Recognition of an HPr family protein by a nanobody

The target was an HPr family phosphocarrier protein from a Christensenellaceae bacterium. Its binding site lay where a helix runs alongside a strand, and the binder was a nanobody of 125 residues.

Target sequence: MKETPISIKSLLPFNRQQALRIVSKADNFRAQCLIKSKDGVINAKSVLGLMSLRPGDHRLSCNGVDEEQAHETLLELLSVMLSEK

Starting nanobody: QVQLVESGGGSVQAGGSLRLSCAASGNISNIAMMGWFRQGPGKEREGVASITVRGGTTYYTDSVKGRFTISQDNAKNTIYLQMNSLKPEDTAMYFCAGLLLSYGGILSPGLVNYWGRGTQVTVSS

In silico complex, binder last:
Amino acid sequence: MKETPISIKSLLPFNRQQALRIVSKADNFRAQCLIKSKDGVINAKSVLGLMSLRPGDHRLSCNGVDEEQAHETLLELLSVMLSEK
Amino acid sequence: QVQLVESGGGSVQAGGSLRLSCAASGNISNIAMMGWFRQGPGKEREGVASITVRGGTTYYTDSVKGRFTISQDNAKNTIYLQMNSLKPEDTAMYFCAGLLLSYGGILSPGLVNYWGRGTQVTVSS
């Protein structure tokens, strides 16, 4: 399992287009990809889940055969989305 | 818009020490992490050390743990890399990096939003 804290407060809430971008990338991997917070766990492969994510302290968790590549790819996407604001 | 300026590089014999500095200027309010990368001859650029701007949490690649120390002076918008017990394998161009995403780990080049021009460190045997 590859899991790290992440700071994405300024991206939230995700709109549908942002959620679709994240799901599109996450679906390329076999790993389970979750965004964890004190309020619960959101599947990064779920558009509706991502759009429900609230500001706070988050952890990005990827678990599976390609967990390292999945984790890095999603971090890179989040970094790009931050630079676009 | 954001400028990162490294200094402190140079030549030193194995076992010696150097201290690198990186001053950030411009529109830096959204920088969440800063750190150091290095690129040796014929090698890919690799993360060395990083620090979160808020909270000051540090991360190091295994090959420098115990020898290198990253620190920050947020009043001067500057980070430092204290490099002790230098080895010839540490010879590289050292780059300052700024990230908009804060995360827990050693830096990947793909996460970097702003790069410095680099400062050369040469360690002779």

All structures and binding effects described here were inferred by computation, not observed. Residues are numbered sequentially along each chain, not by an antibody scheme.

The starting nanobody made its contacts through CDR3. Its Leu100, Leu101, Tyr103 and Leu111 lay against the target helix between Leu75 and Ser83, while its Ser108 and Asn113 hydrogen-bonded to the helix's Glu72 and Ser79, respectively. The backbone of its Ser102 and Gly104 paired with the target strand at Ser7 and Pro5. Each trial mutated the baseline, meaning the best nanobody so far.

1. Phenylalanine in place of Leu101, with aspartate in place of Asn113, brought a steep predicted decline from the baseline. No reliable complex emerged. Leu101 had rested on the target's Leu75, Ser79 and Leu82, and Asn113 had hydrogen-bonded to Ser79. The ring may have been too bulky, or aspartate a poor substitute for an amide that can donate hydrogen bonds.

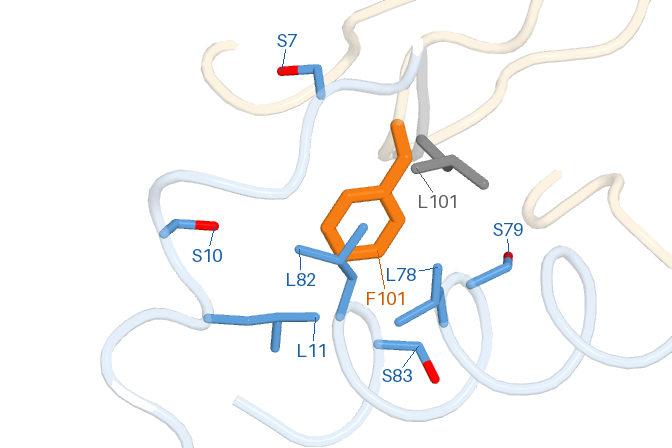
Phenylalanine in place of Leu101, laid onto the earlier pose near the target's Leu78, Ser79 and Leu82, with the old side chain gray, the new one orange and target residues blue. These views use one predicted model apiece and draw its polar contacts as dashes; the description keeps to bonds found in a majority of the models.

2. With leucine in place of Ile106 and arginine in place of Gly110, affinity was estimated to be close to the baseline's. Position 106 had no persistent contact in either form. Gly110 had only grazed the target's Glu76, whereas arginine lay against it and formed a salt bridge. Exposed ion pairs often yield little because water competes for them, which may explain the result. Neither mutation was kept.

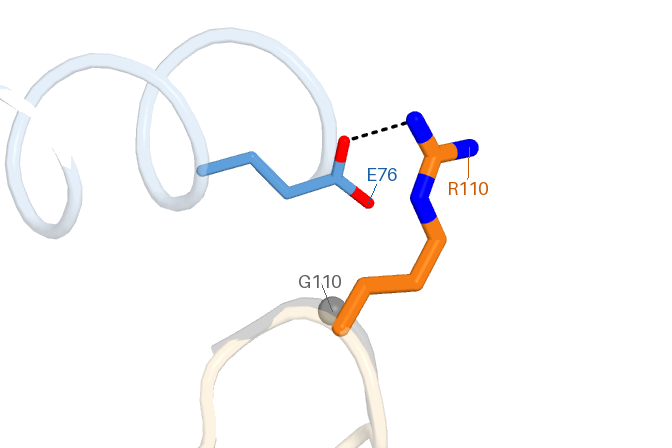
Arginine in place of Gly110, with the target's Glu76.

3. When glycine was put in place of Ser108, predicted binding stayed flat. The hydrogen bond to the target's Glu72 disappeared, suggesting that it had contributed little. The baseline retained serine.

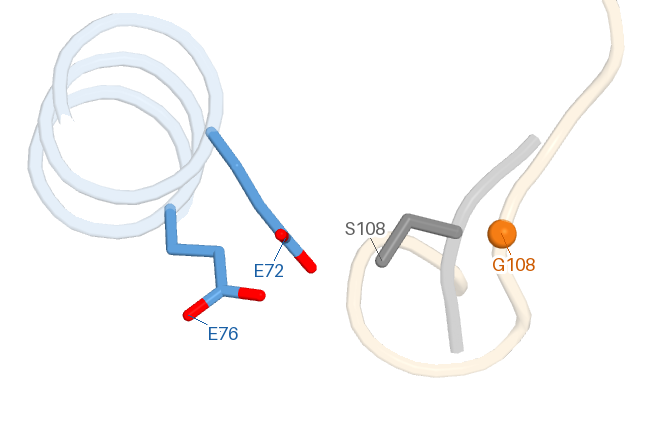
Glycine in place of Ser108, with the target's Glu72 and Glu76.

4. The variant with arginine in place of both Ser108 and Gly110 was modelled as a better binder than the baseline. Arg108 replaced the hydrogen bond to the target's Glu72 with a salt bridge, and Arg110 again paired with Glu76. These glutamates sit one helical turn apart, forming an acidic patch suited to long, positive side chains. Arg108 was never tried alone, so the gain could have been its own or a joint effect. Both were carried forward.

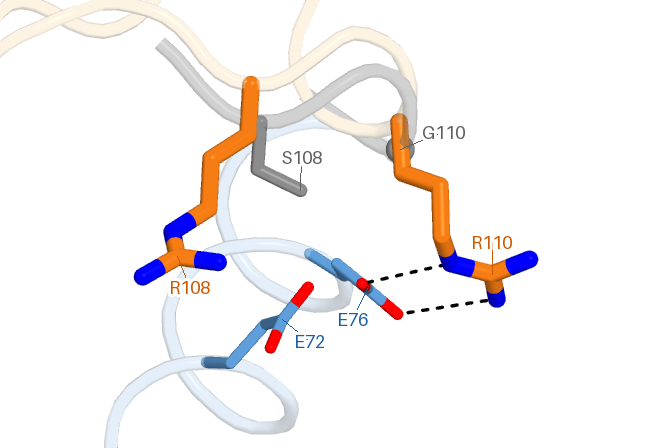
Arginines in place of Ser108 and Gly110, with the target's Glu72 and Glu76.

5. Given glycine in place of Leu101 and leucine in place of Tyr103, the nanobody was predicted to bind far less strongly. It found no dependable pose. Leu101 had spanned the target's Ser7, Leu75, Ser79 and Leu82, and Tyr103 had also covered Leu75. Glycine probably left a hollow between strand and helix, although the two mutations were not separated here.

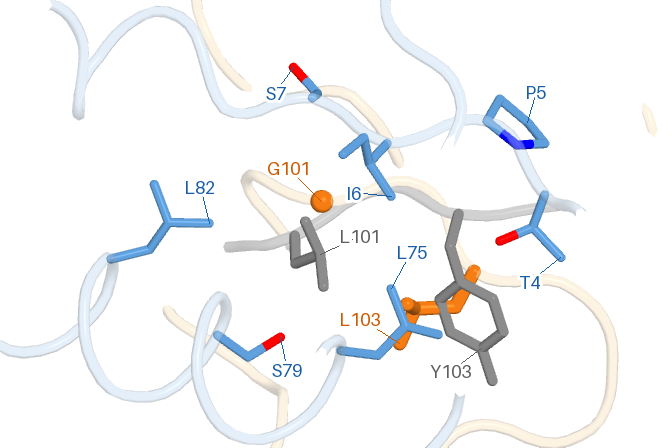
Glycine in place of Leu101 and leucine in place of Tyr103, with the target's Ser7, Leu75, Ser79 and Leu82.

6. Threonine in place of Val53, in CDR2, greatly improved predicted binding. Valine had made no lasting contact, and threonine, similar in shape but bearing a hydroxyl, only brushed the target's Lys9. More changed elsewhere. In CDR1, Ser29 gained a backbone hydrogen bond with Lys9, while Asn30 hydrogen-bonded to the target's Ser10 and settled against Leu11. The binder's Leu101 left Ser79 and Leu82, now lying on Ile6, Ile8 and Leu75. Its Ser102 lost a hydrogen bond with the target's Ser7, though their main chains stayed paired. The benefit seemed to come from this reseating, which engaged the target loop beyond the strand. Thr53 joined the baseline.

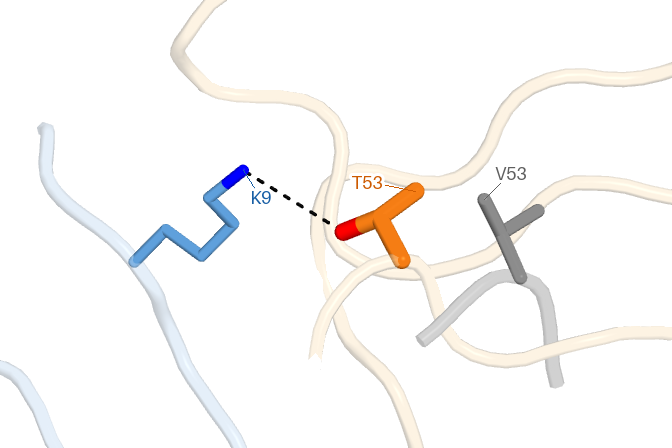
Threonine in place of Val53, with the target's Lys9.

7. Aspartate in place of Ser102, with leucine in place of Asn113, caused a large computed decline. The complex could not be placed with confidence. Ser102 had fitted against the target's Ser7, backbone to backbone, and Asn113 had hydrogen-bonded to both the backbone and side chain of Ser79. A charge may have disturbed the strand pairing, and a leucine side chain cannot make the amide's bonds.

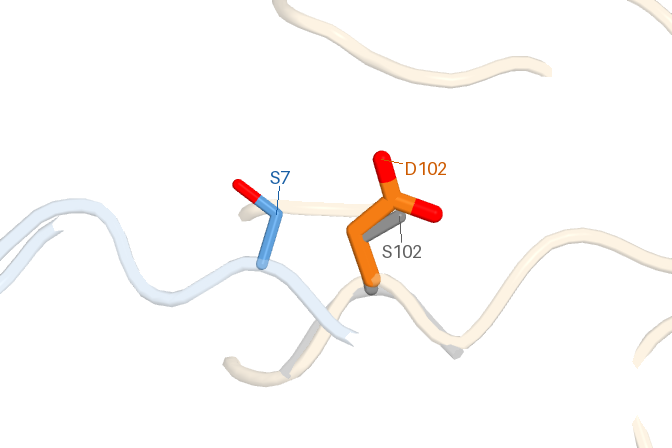
Aspartate in place of Ser102, with the target's Ser7.

8. With isoleucine in place of Ser29 and valine in place of Leu100, estimated affinity was lower than the baseline's. Position 29 lost its hydrogen bond with the target's Lys9. The shorter Val100 still met Leu11 and Leu82 but no longer reached Ser83. The binder's Tyr103 also came off Leu75, and new packing of Leu101 on Ser79 and Asn113 on Ser83 apparently did not compensate.

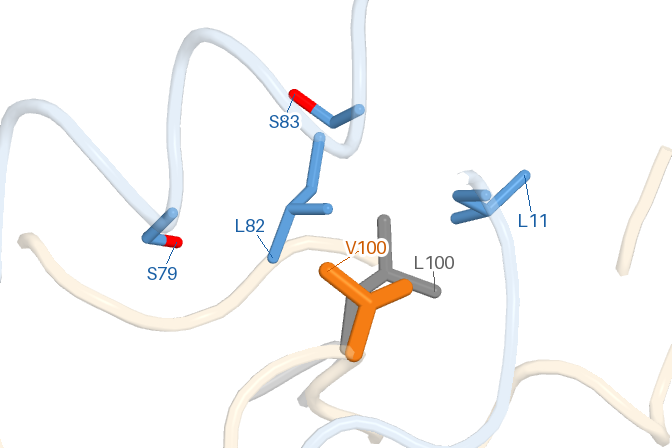
Valine in place of Leu100, with the target's Leu11, Leu82 and Ser83.

9. When tyrosine was put in place of Leu101 and tryptophan in place of Tyr103, predicted binding fell sharply. No convincing arrangement remained. Leu101 had nestled among the target's Ile6, Ile8 and Leu75, with Tyr103 also on Leu75. Enlarging both side chains probably overcrowded this hydrophobic patch.

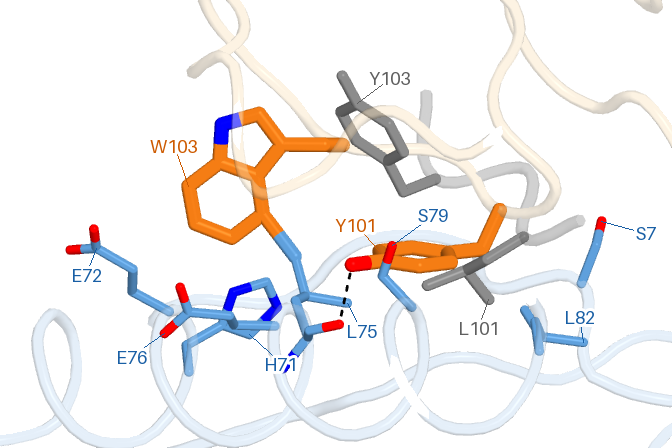
Tyrosine in place of Leu101 and tryptophan in place of Tyr103, with the target's Ser7, Leu75, Ser79 and Leu82.

10. The variant with arginine in place of Ser29 and glutamine in place of Leu99 was modelled as a much worse binder. Position 29 kept its backbone hydrogen bond with the target's Lys9, and position 99 had no stable contact before or after, so the contacts did not explain the loss. Leu99 may have supported the shape of CDR3.

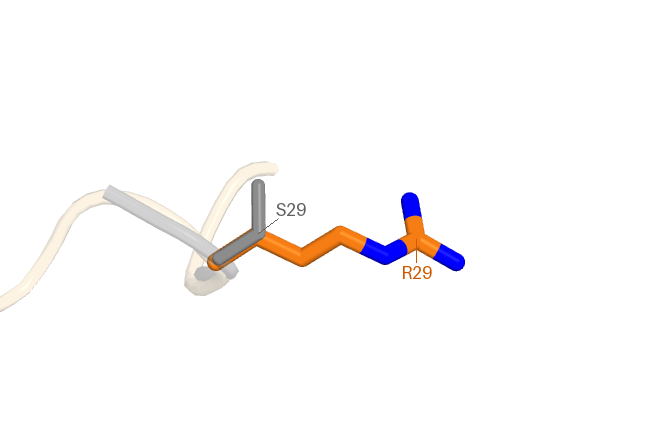
Arginine in place of Ser29, with no target residue near enough to be drawn.

11. Given serine in place of Thr53 and lysine in place of Asn113, the nanobody was expected to bind far less strongly. Ser53 lost the light touch on the target's Lys9, and Lys113 lay against Ser83 instead of hydrogen-bonding to Ser79. The binder's Ile31 and Ala32 also lost hold of Lys9, as did Leu100 of Leu11. Both the loop and helix contacts had therefore eroded, and either mutation could have been responsible.

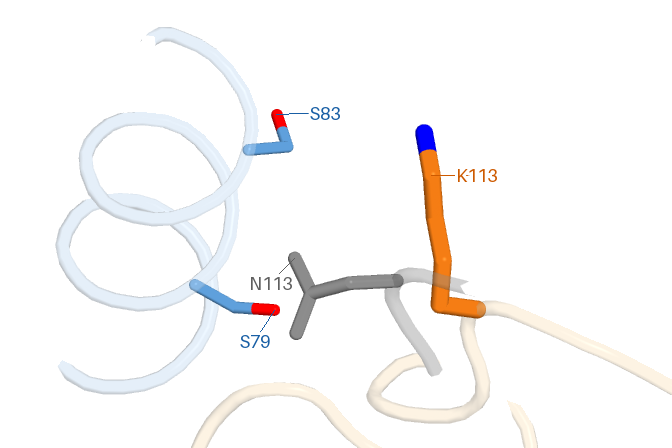
Lysine in place of Asn113, with the target's Ser79 and Ser83.

12. Tyrosine in place of Asn30, with aspartate in place of Arg110, greatly reduced predicted binding. No trustworthy pose was obtained. Asn30 had engaged the target's Ser10 and Leu11, and Arg110 had paired with Glu76. Aspartate would be expected to repel that glutamate, while tyrosine may have crowded the loop.

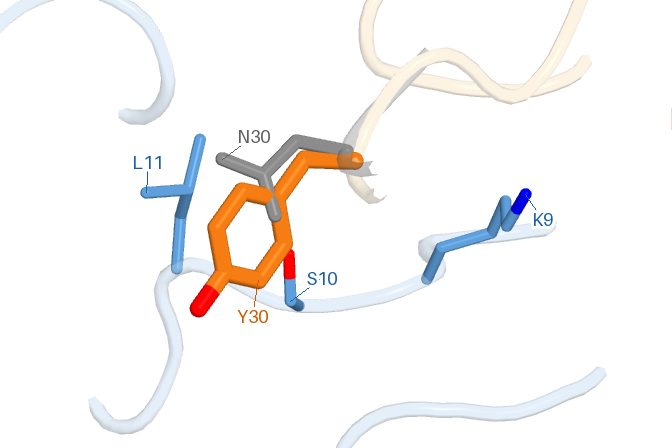
Tyrosine in place of Asn30, laid onto the earlier pose beside the target's Lys9, Ser10 and Leu11.

13. Glycine in place of Ser29, with threonine in place of Tyr103, gave a predicted improvement over the baseline. The small, branched Thr103 still packed against the target's Leu75, so that contact needed no ring. Gly29 merely skimmed Lys9, the hydrogen bond having gone, and the binder's Ile31 and Ala32 also lost their contacts with that lysine. These changes did not explain the gain, which may have reflected an easier fit of smaller residues. Both mutations were carried forward.

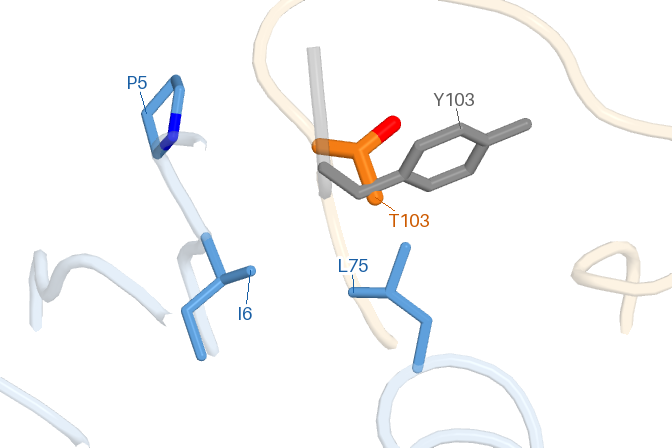
Threonine in place of Tyr103, with the target's Pro5, Ile6 and Leu75.

14. With glycine alone in place of Leu101, estimated affinity was far below the baseline's. No credible complex formed without the side chain that had lain on the target's Ile6, Ile8 and Leu75. This single mutation pointed to Leu101 as a hydrophobic anchor between strand and helix.

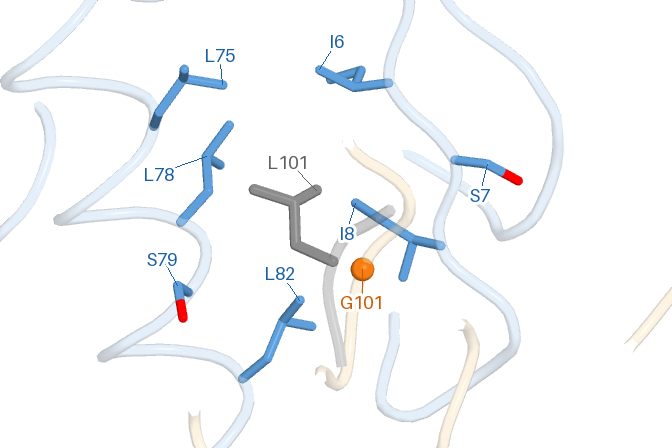
Glycine in place of Leu101, laid onto the earlier pose near the target's Ile6, Ile8 and Leu75.

15. When glutamine was put in place of Asn30 and arginine in place of Leu100, predicted binding dropped steeply. Gln30 stayed on the target's Leu11 but lost the hydrogen bond to Ser10. Arg100 kept leucine's contacts with Leu11, Leu82 and Ser83 and added a hydrogen bond to the Leu82 backbone. The binder's Arg54 gained a salt bridge with the target's Asp57, and Leu101 reached Leu82. The cost of setting a charge among leucines may have outweighed these additions.

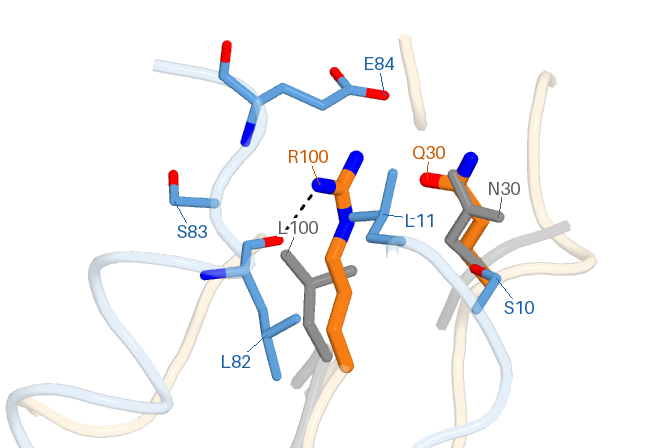
Arginine in place of Leu100 and glutamine in place of Asn30, with the target's Ser10, Leu11, Leu82 and Ser83.

16. The variant with glycine in place of Asn30 was modelled as about as good a binder as the baseline. It gave up the hydrogen bond to the target's Ser10 and the packing on Leu11, approaching Lys9 and Ser10 only lightly. However, the binder's Ile31 regained a backbone hydrogen bond with Lys9, and Ala32 again lay against it, perhaps offsetting the loss. Asn30 was retained.

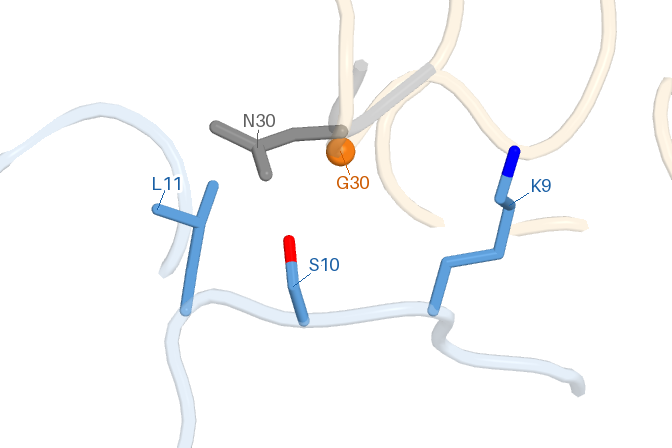
Glycine in place of Asn30, with the target's Lys9, Ser10 and Leu11.

17. Given serine in place of Ala32 and glycine in place of Thr103, the nanobody was predicted to bind much less strongly. Ser32 turned a faint contact with the target's Ser7 into a hydrogen bond, and Leu101 gained packing on Ser7 and Leu82. Gly103, however, hardly reached Leu75. The binder's Asn30 also parted from Ser10 and Leu11, and Thr53 lost a hydrogen bond it had been making to Lys9. Weaker holds on both helix and loop probably outweighed the gains.

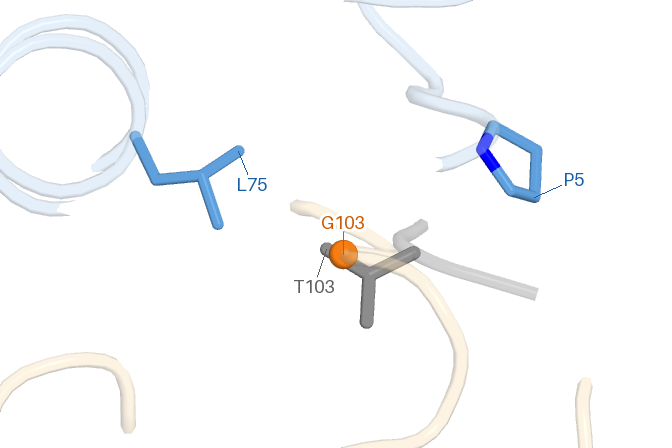
Glycine in place of Thr103, with the target's Pro5 and Leu75.

The best design was that of trial 13, with a confidently modelled interface and far stronger predicted binding than the start. It carried glycine in place of Ser29, threonine in place of Val53 and Tyr103, and arginine in place of Ser108 and Gly110.

Final nanobody: QVQLVESGGGSVQAGGSLRLSCAASGNIGNIAMMGWFRQGPGKEREGVASITTRGGTTYYTDSVKGRFTISQDNAKNTIYLQMNSLKPEDTAMYFCAGLLLSTGGILRPRLVNYWGRGTQVTVSS

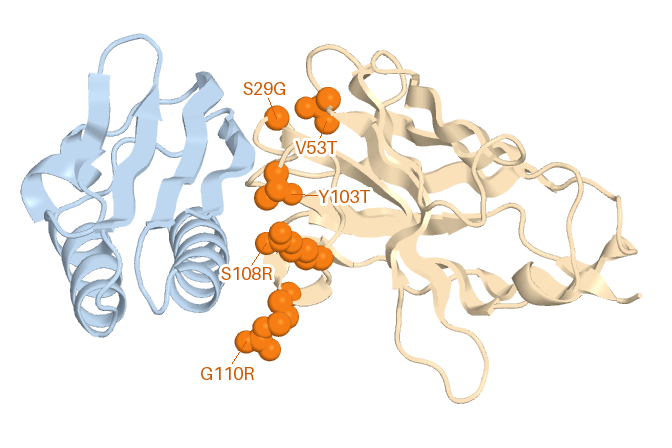
The whole final complex, with the target pale blue, the nanobody pale orange and side chains that differ from the start as orange spheres.

For this target, the predictions favored a hydrophobic core of binder leucines: Leu101 against the target's Ile6, Ile8 and Leu75, Leu100 against Leu11, Leu82 and Ser83, and Leu111 against Leu75 and Glu76. A compact threonine at binder position 103 sufficed to cover Leu75. Around this core they favored Ser102 pairing with the target strand, the Asn113 amide on Ser79, and arginines at 108 and 110 together facing the glutamates. Threonine at 53 favored engagement of the target's Lys9 loop, while binder position 30 accepted asparagine or glycine.

The clearest thing to avoid was removal of the Leu101 side chain. On the weaker evidence of paired mutations, the predictions also disfavored rings at 101, a shorter or charged residue at 100, glycine at 103, acids at 102 or 110, and replacement of Asn113. An added hydrogen bond or salt bridge did not by itself ensure better predicted binding.